# Editing a nanobody against a bacterial DUF4440 protein

The target is a bacterial DUF4440 domain-containing protein: MISAVEVLTAWDKTLETQDFDHLRKYLSDDFQFENSQGEINNLEHTKTWCTAGALRIGNFKTIRENENYIVATHDVSESDRPASNVLVYAEQAGGRFTYWRIQRAFAV

The starting binder is a 122-residue nanobody: EVQLVESGGGLVQPGGSLTLSCAASGFTVSLYDMAWYRQAPGKKRELVAGIDFMGFIEYMDSVKGRFTISRDNAKNSVYLQMNSLRAEDTAVYYCAARRPGASSSKERYYYWGQGTLVTVSS

Computed backbone of the complex, before any changes:
């Protein structure tokens, strides 16, 4: 089981350093990221936006986690925009996440 | 080569509607922050609506409830549905794109279309 805090820490380290190796080991080859509009990105598209260098995440809060999934919230910030809060649902199997979905959790 | 081509502008009466389209090439619109800006004669360009790579949407206050931004990934296009148009909405409308986190600069949409004119007049 990968905890929400562990994987979200890896996301933020990737965002901070632009080194996808921090996150890559947590993601399956067929990984799918679904954004708040239902648009689905693959592993390579995910690598592109999370190594672009302006986003950070923080304030992680776990709602539920087990061997199959996590549910958590975190903030997303950019240096030139107010922070947003995001709800995450993500599925894990075989020690890797296969699916990651986000929605806006709170008004900012 | 990145290109953005706007269309759908025209002359419309107050209270009318228009749909603006932005056809993108050279990148995938769902992986970028996309926006509509407008510029009226003698005024600074201003953000009208944006949709980021996370799918989060923002609008300028004066258009909230009247304008809707959307994108269609199959057509690699971004739209601005404009309803209840007012004379103050008269401007050249520009589609803009940036990679998420590509710059710390706040007006830093790096890619711009040539614009489409919207005129709201009786």
């Amino acid at each position: 089981m990968i905890s929400a805090v562990e994987v979200l820490t890896a996301w933020d380290k990737t965002l901070e350093t632009q080194d996808f190796d921090h996150l890559r080991k947590y993601l399956s080859d067929d990984f799918q990221f679904e954004n708040s509009q239902g648009e689905i990105n693959n592993l390579e598209h995910t690598k592109t936006w999370c190594t672009a260098g302006a986003l950070r995440i923080g304030n992680f809060k776990t709602i539920r986690e087990n061997e199959n999934y996590i549910v958590a919230t975190h903030d997303v910030s950019e240096s030139d925009r107010p922070a947003s809060n995001v709800l995450v649902y993500a599925e894990q199997a075989g020690g890797r996440f296969t699916y990651w979905r986000i929605q806006r959790a709170f008004a900012v | 080569e990145v290109q953005l081509v706007e269309s759908g502008g025209g002359l419309v009466q107050p209270g009318g509607s228009l749909t603006l389209s932005c056809a993108a090439s050279g990148f995938t619109v769902s992986l970028y922050d996309m926006a509509w800006y407008r510029q009226a004669p003698g005024k600074k360009r201003e953000l009208v609506a944006g949709i980021d790579f996370m799918g989060f949407i923002e609008y300028m206050d004066s258009v909230k409830g009247r304008f809707t931004i959307s994108r269609d990934n199959a057509k690699n296009s971004v739209y601005l549905q404009m309803n209840s148009l007012r004379a103050e909405d008269t401007a050249v409308y520009y589609c803009a794109a940036r990679r998420p986190g590509a710059s710390s600069s706040k007006e830093r949409y790096y890619y711009w279309g040539q614009g489409t004119l919207v005129t709201v007049s009786s």

Residues are numbered sequentially along each chain, with no antibody numbering scheme. All structures and binding effects here are computed rather than measured, so they may be mistaken.

The site on the target has a hydrophobic patch that includes F33, W49, L55, V76 and I102. Around it lie a polar stretch from N35 to N41, a helix carrying H45 and T48, and a charged loop from E78 to R81. The nanobody meets this surface with its three binding loops, CDR1, CDR2 and CDR3, and part of its framework. Each round edits the parent sequence, meaning the best design so far.

## Round 1: G55R

The binder's G55, in CDR2, hydrogen bonds through its backbone to target S36 and Q37. According to the structural model, G55R greatly decreases binding to the target.

The variant has no reliable docked position. Glycine fits tight spaces and allows unusual backbone angles, and arginine may fail on either count.

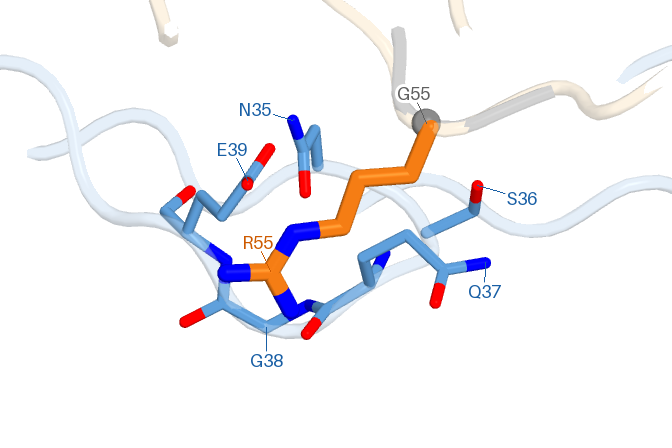
G55R laid onto the parent's pose near target S36 and Q37, with the old residue in gray, the new side chain in orange and target residues in blue. Each close-up shows one of several predicted models, with close polar atoms joined by dashes; the text counts only contacts that most of the models share.

## Round 2: D52N

In CDR2, D52 forms a salt bridge with target R81. D52N, compared with the parent sequence, is predicted to preserve affinity for the target.

The neutral asparagine loses the bridge and only grazes target E78, while the backbone of binder I57 gains a hydrogen bond to target R104. Either the bridge is worth little or the new bond offsets it. The parent keeps D52.

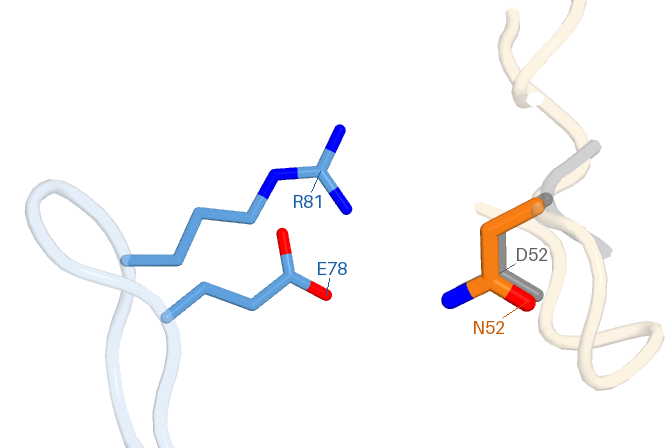
D52N beside target E78 and R81.

## Round 3: M54L

The binder's M54, also in CDR2, rests against target V76 and I102 while its backbone hydrogen bonds with S36. Versus the parent sequence, M54L is expected to bind about equally well.

Leucine touches target F33 and I102 and keeps the backbone-to-backbone bond with S36, but leaves V76. Elsewhere, binder D33 gains a salt bridge with target R81, and binder N73 stops packing against target E39. It looks like an even trade, and M54 stays.

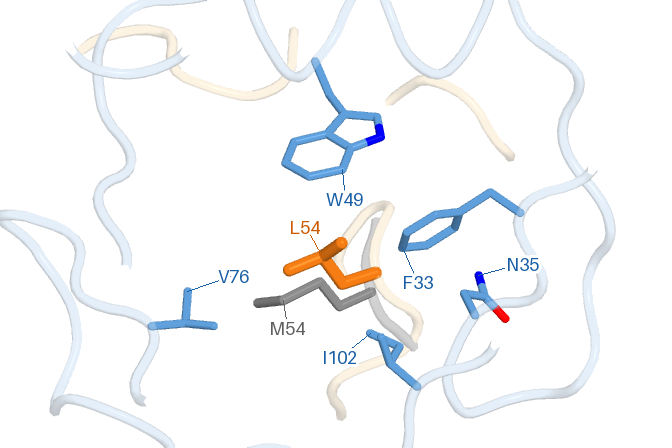
M54L among target F33, W49, V76 and I102.

## Round 4: G55H

Histidine now replaces binder G55, whose backbone bonds to target S36 and Q37. G55H sharply weakens predicted binding.

No dependable complex emerges. Histidine is shorter than arginine and mostly neutral, so positive charge alone is unlikely to explain the trouble here.

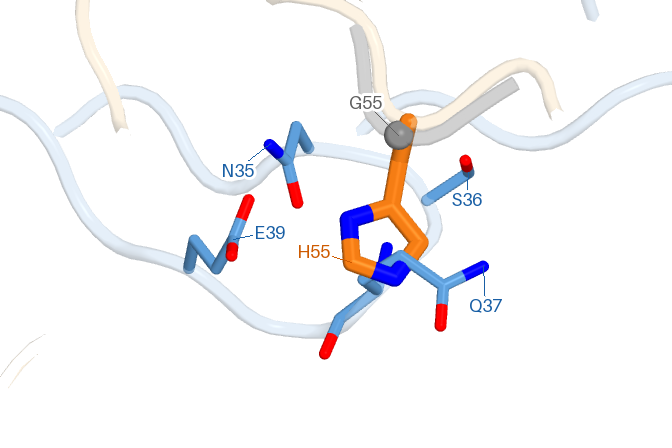
G55H laid onto the parent's pose near target N35, S36, Q37 and E39.

## Round 5: F56P

The ring of F56, in CDR2, lies across target S36, S84, V86, Q103 and R104. Against the target, the F56P variant is predicted to perform far worse than the parent sequence.

The model cannot place it with confidence. Proline removes a broad aromatic surface and constrains the backbone right next to binder G55, and either change could upset the loop's fit.

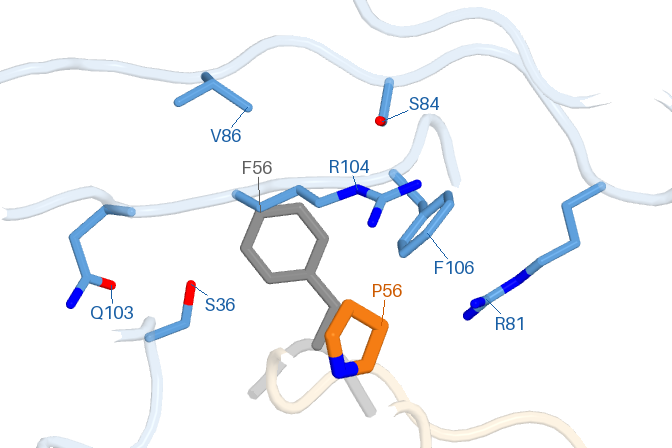
F56P with target S36, V86, Q103 and R104.

## Round 6: D33K

The binder's D33, in CDR1, sits near another negative charge, target E78. In this model, D33K appears to leave the nanobody better at binding the target, and the variant becomes the parent sequence.

Relief of the repulsion with E78 may help. However, lysine has its own like-charged neighbor in target R81, and binder N73 loses its packing against target E39, so the contacts do not fully explain the gain.

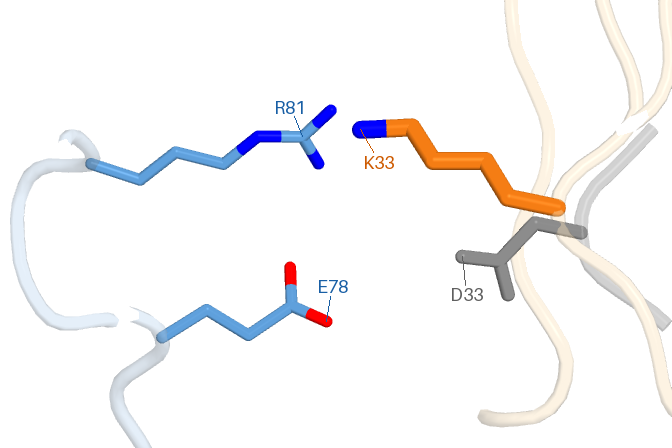
D33K near target E78 and R81.

## Round 7: M54F

Phenylalanine replaces binder M54, which touches target V76 and I102 and bonds through its backbone to S36. According to the structural model, M54F increases binding to the target. It is carried forward alongside D33K.

The new residue keeps those contacts and adds target F33 and W49. Next door, binder F53 trades target L55 for F33 and N41, and binder S30 gains a hydrogen bond to target N41. A large, flat ring probably fills this partly aromatic patch more completely than methionine or leucine does.

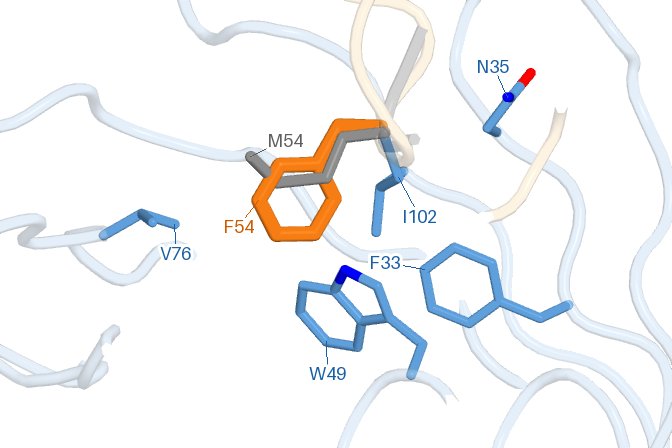
M54F among target F33, W49, V76 and I102.

## Round 8: G55Q

In the updated parent, binder G55 still bonds to target S36 and Q37. G55Q, compared with the parent sequence, is predicted to reduce affinity severely.

The variant finds no convincing pose. Glutamine is flexible, neutral and able to hydrogen bond, which suggests that the obstacle is space or backbone shape.

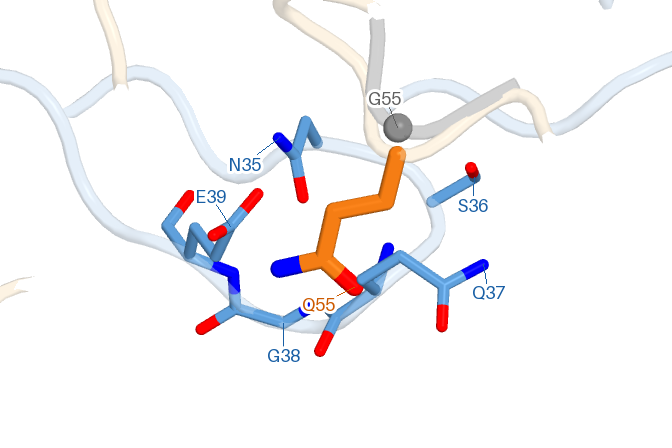
G55Q laid onto the parent's pose along target N35 to E39.

## Round 9: L31I/K33D/S105T

In CDR1, L31 leans on target H45 and T48, and K33 lies near target R81. In CDR3, S105 touches and hydrogen bonds to target D80. Versus the parent sequence, L31I/K33D/S105T is modelled as binding about equally well, so it is not adopted.

Binder I31 keeps the helix contacts. The restored D33 forms a salt bridge with target R81, but binder R98 now sits near that same positive charge, and T105 loses the hydrogen bond to target D80. Gains and losses may cancel, though their separate effects are unknown.

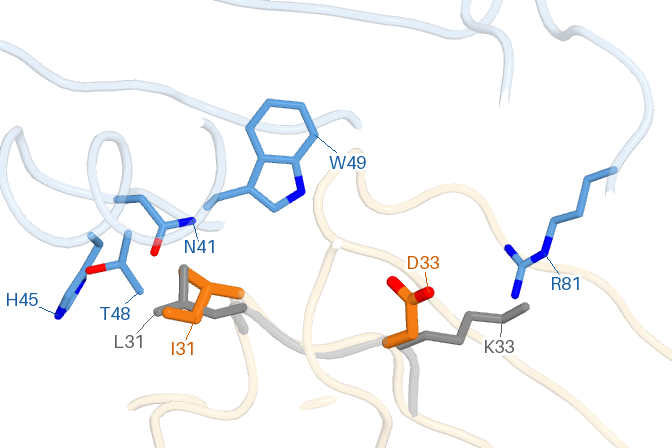
L31I and K33D with target H45, T48, W49 and R81.

## Round 10: L31N/F56W/S103D

Binder L31 contacts target H45 and T48, while binder F56 spans target S36, V86, I102, Q103 and R104. In CDR3, S103 only brushes target S79 and D80. L31N/F56W/S103D greatly weakens computed binding.

N31 keeps its packing and adds a hydrogen bond to target H45, but W56 retains only target R104, and D103 has no stable partner. Binder F54 loses a hydrogen bond to target S36, and binder F53 shifts from target F33 and N41 back to L55. The bulkier tryptophan may be displacing CDR2, although the other replacements could share the blame.

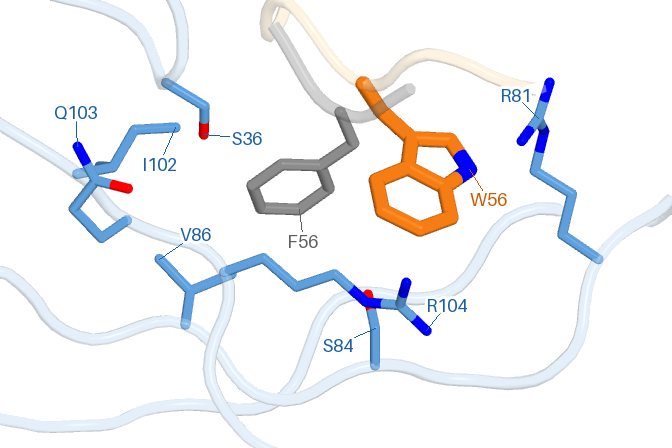
F56W with target S36, V86, I102, Q103 and R104.

## Round 11: I51F/G55K/I57L

All three positions are in CDR2. I51 lightly touches target Q37, G55 bonds to target S36 and Q37, and I57 grazes target Q37 and R104. Against the target, the I51F/G55K/I57L variant is expected to perform far worse than the parent sequence.

There is no trustworthy pose to inspect. Given the earlier single replacements of that glycine, G55K is the likeliest cause, but this round does not isolate it.

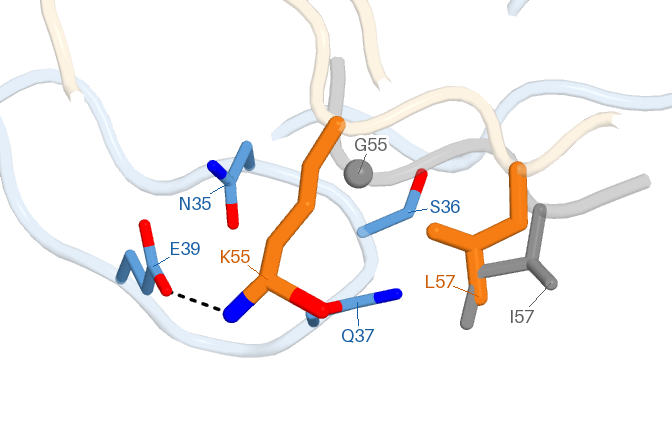
G55K and I57L laid onto the parent's pose near target S36 and Q37.

## Round 12: G55Y

This round puts an aromatic side chain on binder G55, the backbone partner of target S36 and Q37. In this model, G55Y appears to leave the nanobody much worse at binding the target.

Its placement is again uncertain. A ring suits neighboring position 54, but position 55 seems to have no room for one.

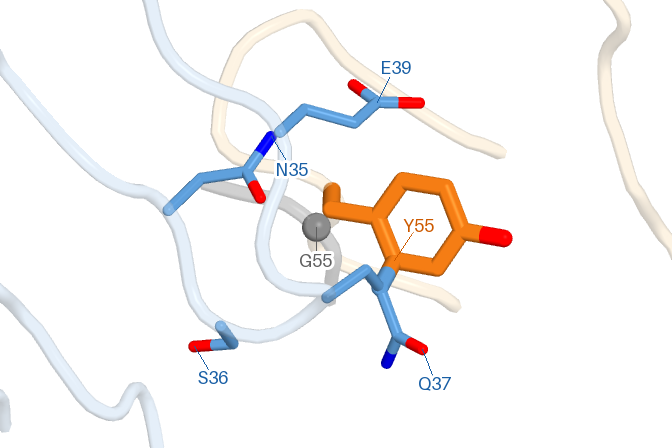
G55Y laid onto the parent's pose near target N35, S36, Q37 and E39.

## Round 13: F54V

Binder F54 nestles against target F33, W49, V76 and I102, with its backbone bonded to S36. According to the structural model, F54V sharply decreases binding to the target.

No reliable arrangement is found. Since methionine and leucine are both tolerated in an earlier parent, being hydrophobic is apparently not enough. Valine may be too short to reach the patch, or its branching close to the backbone may distort the loop.

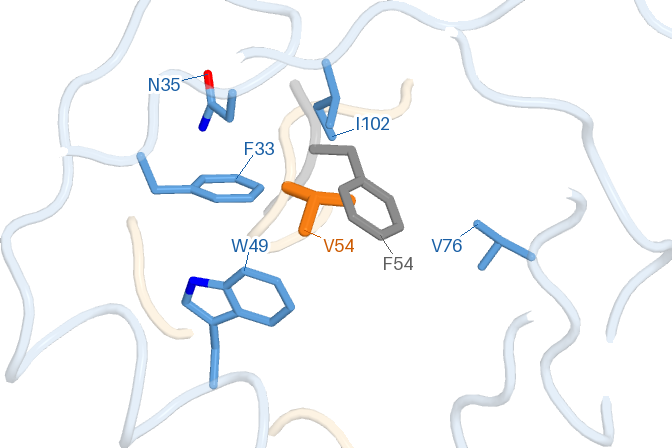
F54V among target F33, W49, V76 and I102.

## Round 14: S104P

In CDR3, S104 makes only glancing contact with target S79 and R81. S104P, compared with the parent sequence, is predicted to leave affinity about the same.

Proline settles against target R81 without a clear benefit, so serine stays. Unlike position 56, this lightly engaged spot accepts proline, perhaps because there is little to disrupt.

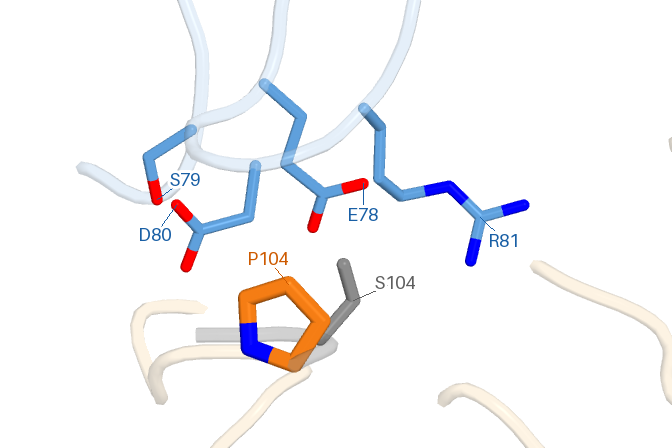
S104P beside target E78 to R81.

## Round 15: L31I/I57L/K106D

Binder L31 rests on target H45 and T48, and binder I57 skims target Q37 and R104. In CDR3, K106 has no persistent target contact in this parent. Versus the parent sequence, L31I/I57L/K106D is predicted to bind better, and all three replacements are carried forward.

I31 adds target W49 to its helix contacts, L57 packs against target Q37, and D106 still lacks a steady partner. Closer packing is a plausible reason, but no single edit can take the credit. L31I also appears in round 9, where it neither reaches W49 nor comes with a net gain.

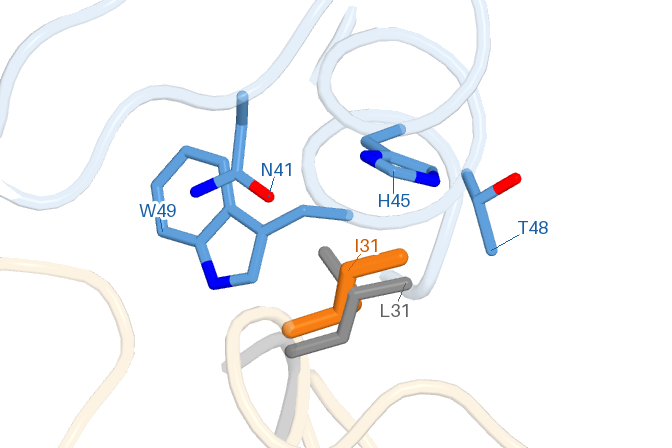
L31I with target N41, H45, T48 and W49.

## Round 16: D52Y

In the current parent, binder D52 has just a faint contact with target N35. D52Y greatly weakens predicted binding and is not kept.

The model gives no dependable pose. Similar-sized asparagine is tolerated in round 2, so tyrosine's bulk may crowd CDR2 or the target. Even a position with little contact can have a size limit.

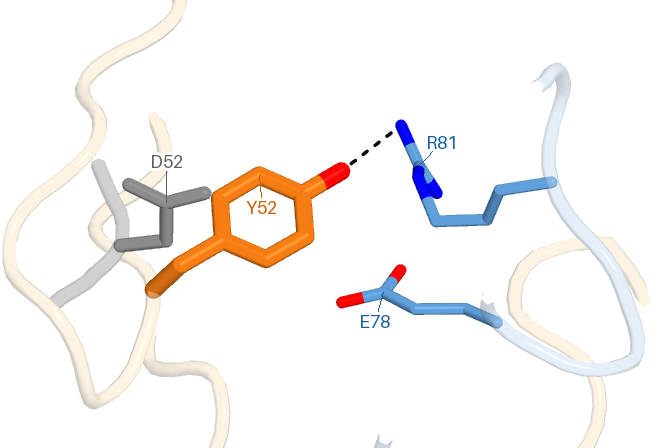
D52Y near target E78 and R81.

## The resulting design: L31I/D33K/M54F/I57L/K106D

The best design overall comes from round 15 and is predicted to bind far better than the starting nanobody, with a confidently modelled interface.

Its sequence is: EVQLVESGGGLVQPGGSLTLSCAASGFTVSIYKMAWYRQAPGKKRELVAGIDFFGFLEYMDSVKGRFTISRDNAKNSVYLQMNSLRAEDTAVYYCAARRPGASSSDERYYYWGQGTLVTVSS

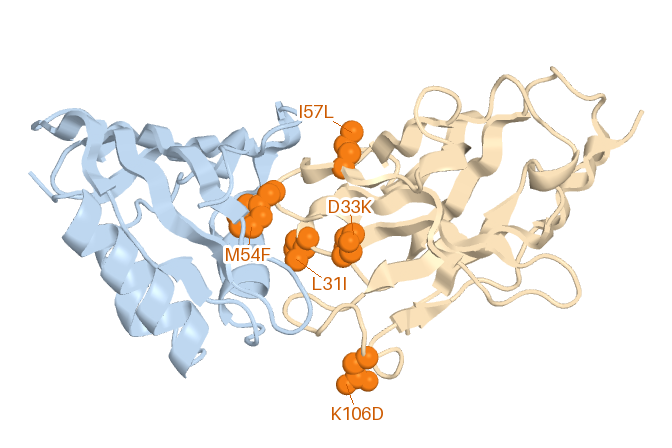
The whole final complex, with the target in pale blue, the binder in pale orange and the side chains that differ from the start as orange spheres.

## What this target wants from a binder

The predictions favor an interface built on binder residues 53 to 56 in CDR2. F53 and F54 cover the target's hydrophobic patch around F33 and W49, while F56 spreads over target V86, I102, Q103 and R104. Backbone hydrogen bonds tie this segment to target N35, S36 and Q37. Phenylalanine is the best residue tried at binder position 54, and the predictions favor keeping glycine at 55 and phenylalanine at 56.

Around that core, the favored design has aliphatic side chains at binder positions 31 and 57, against the target's helix and Q37 respectively. Polar support comes from binder S30 with target N41, framework R71 and N73 with target E39, binder E58 with target R81, and CDR3 serines with target D80. Lysine is favored over aspartate at binder position 33 when changed alone, although simple charge pairing is a poor guide near the target's charged loop.

The changes to avoid, by these predictions, cluster in CDR2: a side chain at 55 (though only fairly large ones are tested), short, branched valine at 54, bulky tyrosine at 52, and proline or possibly tryptophan at 56. The modelled target rewards fuller hydrophobic packing as long as that loop keeps its shape and its backbone hydrogen bonds.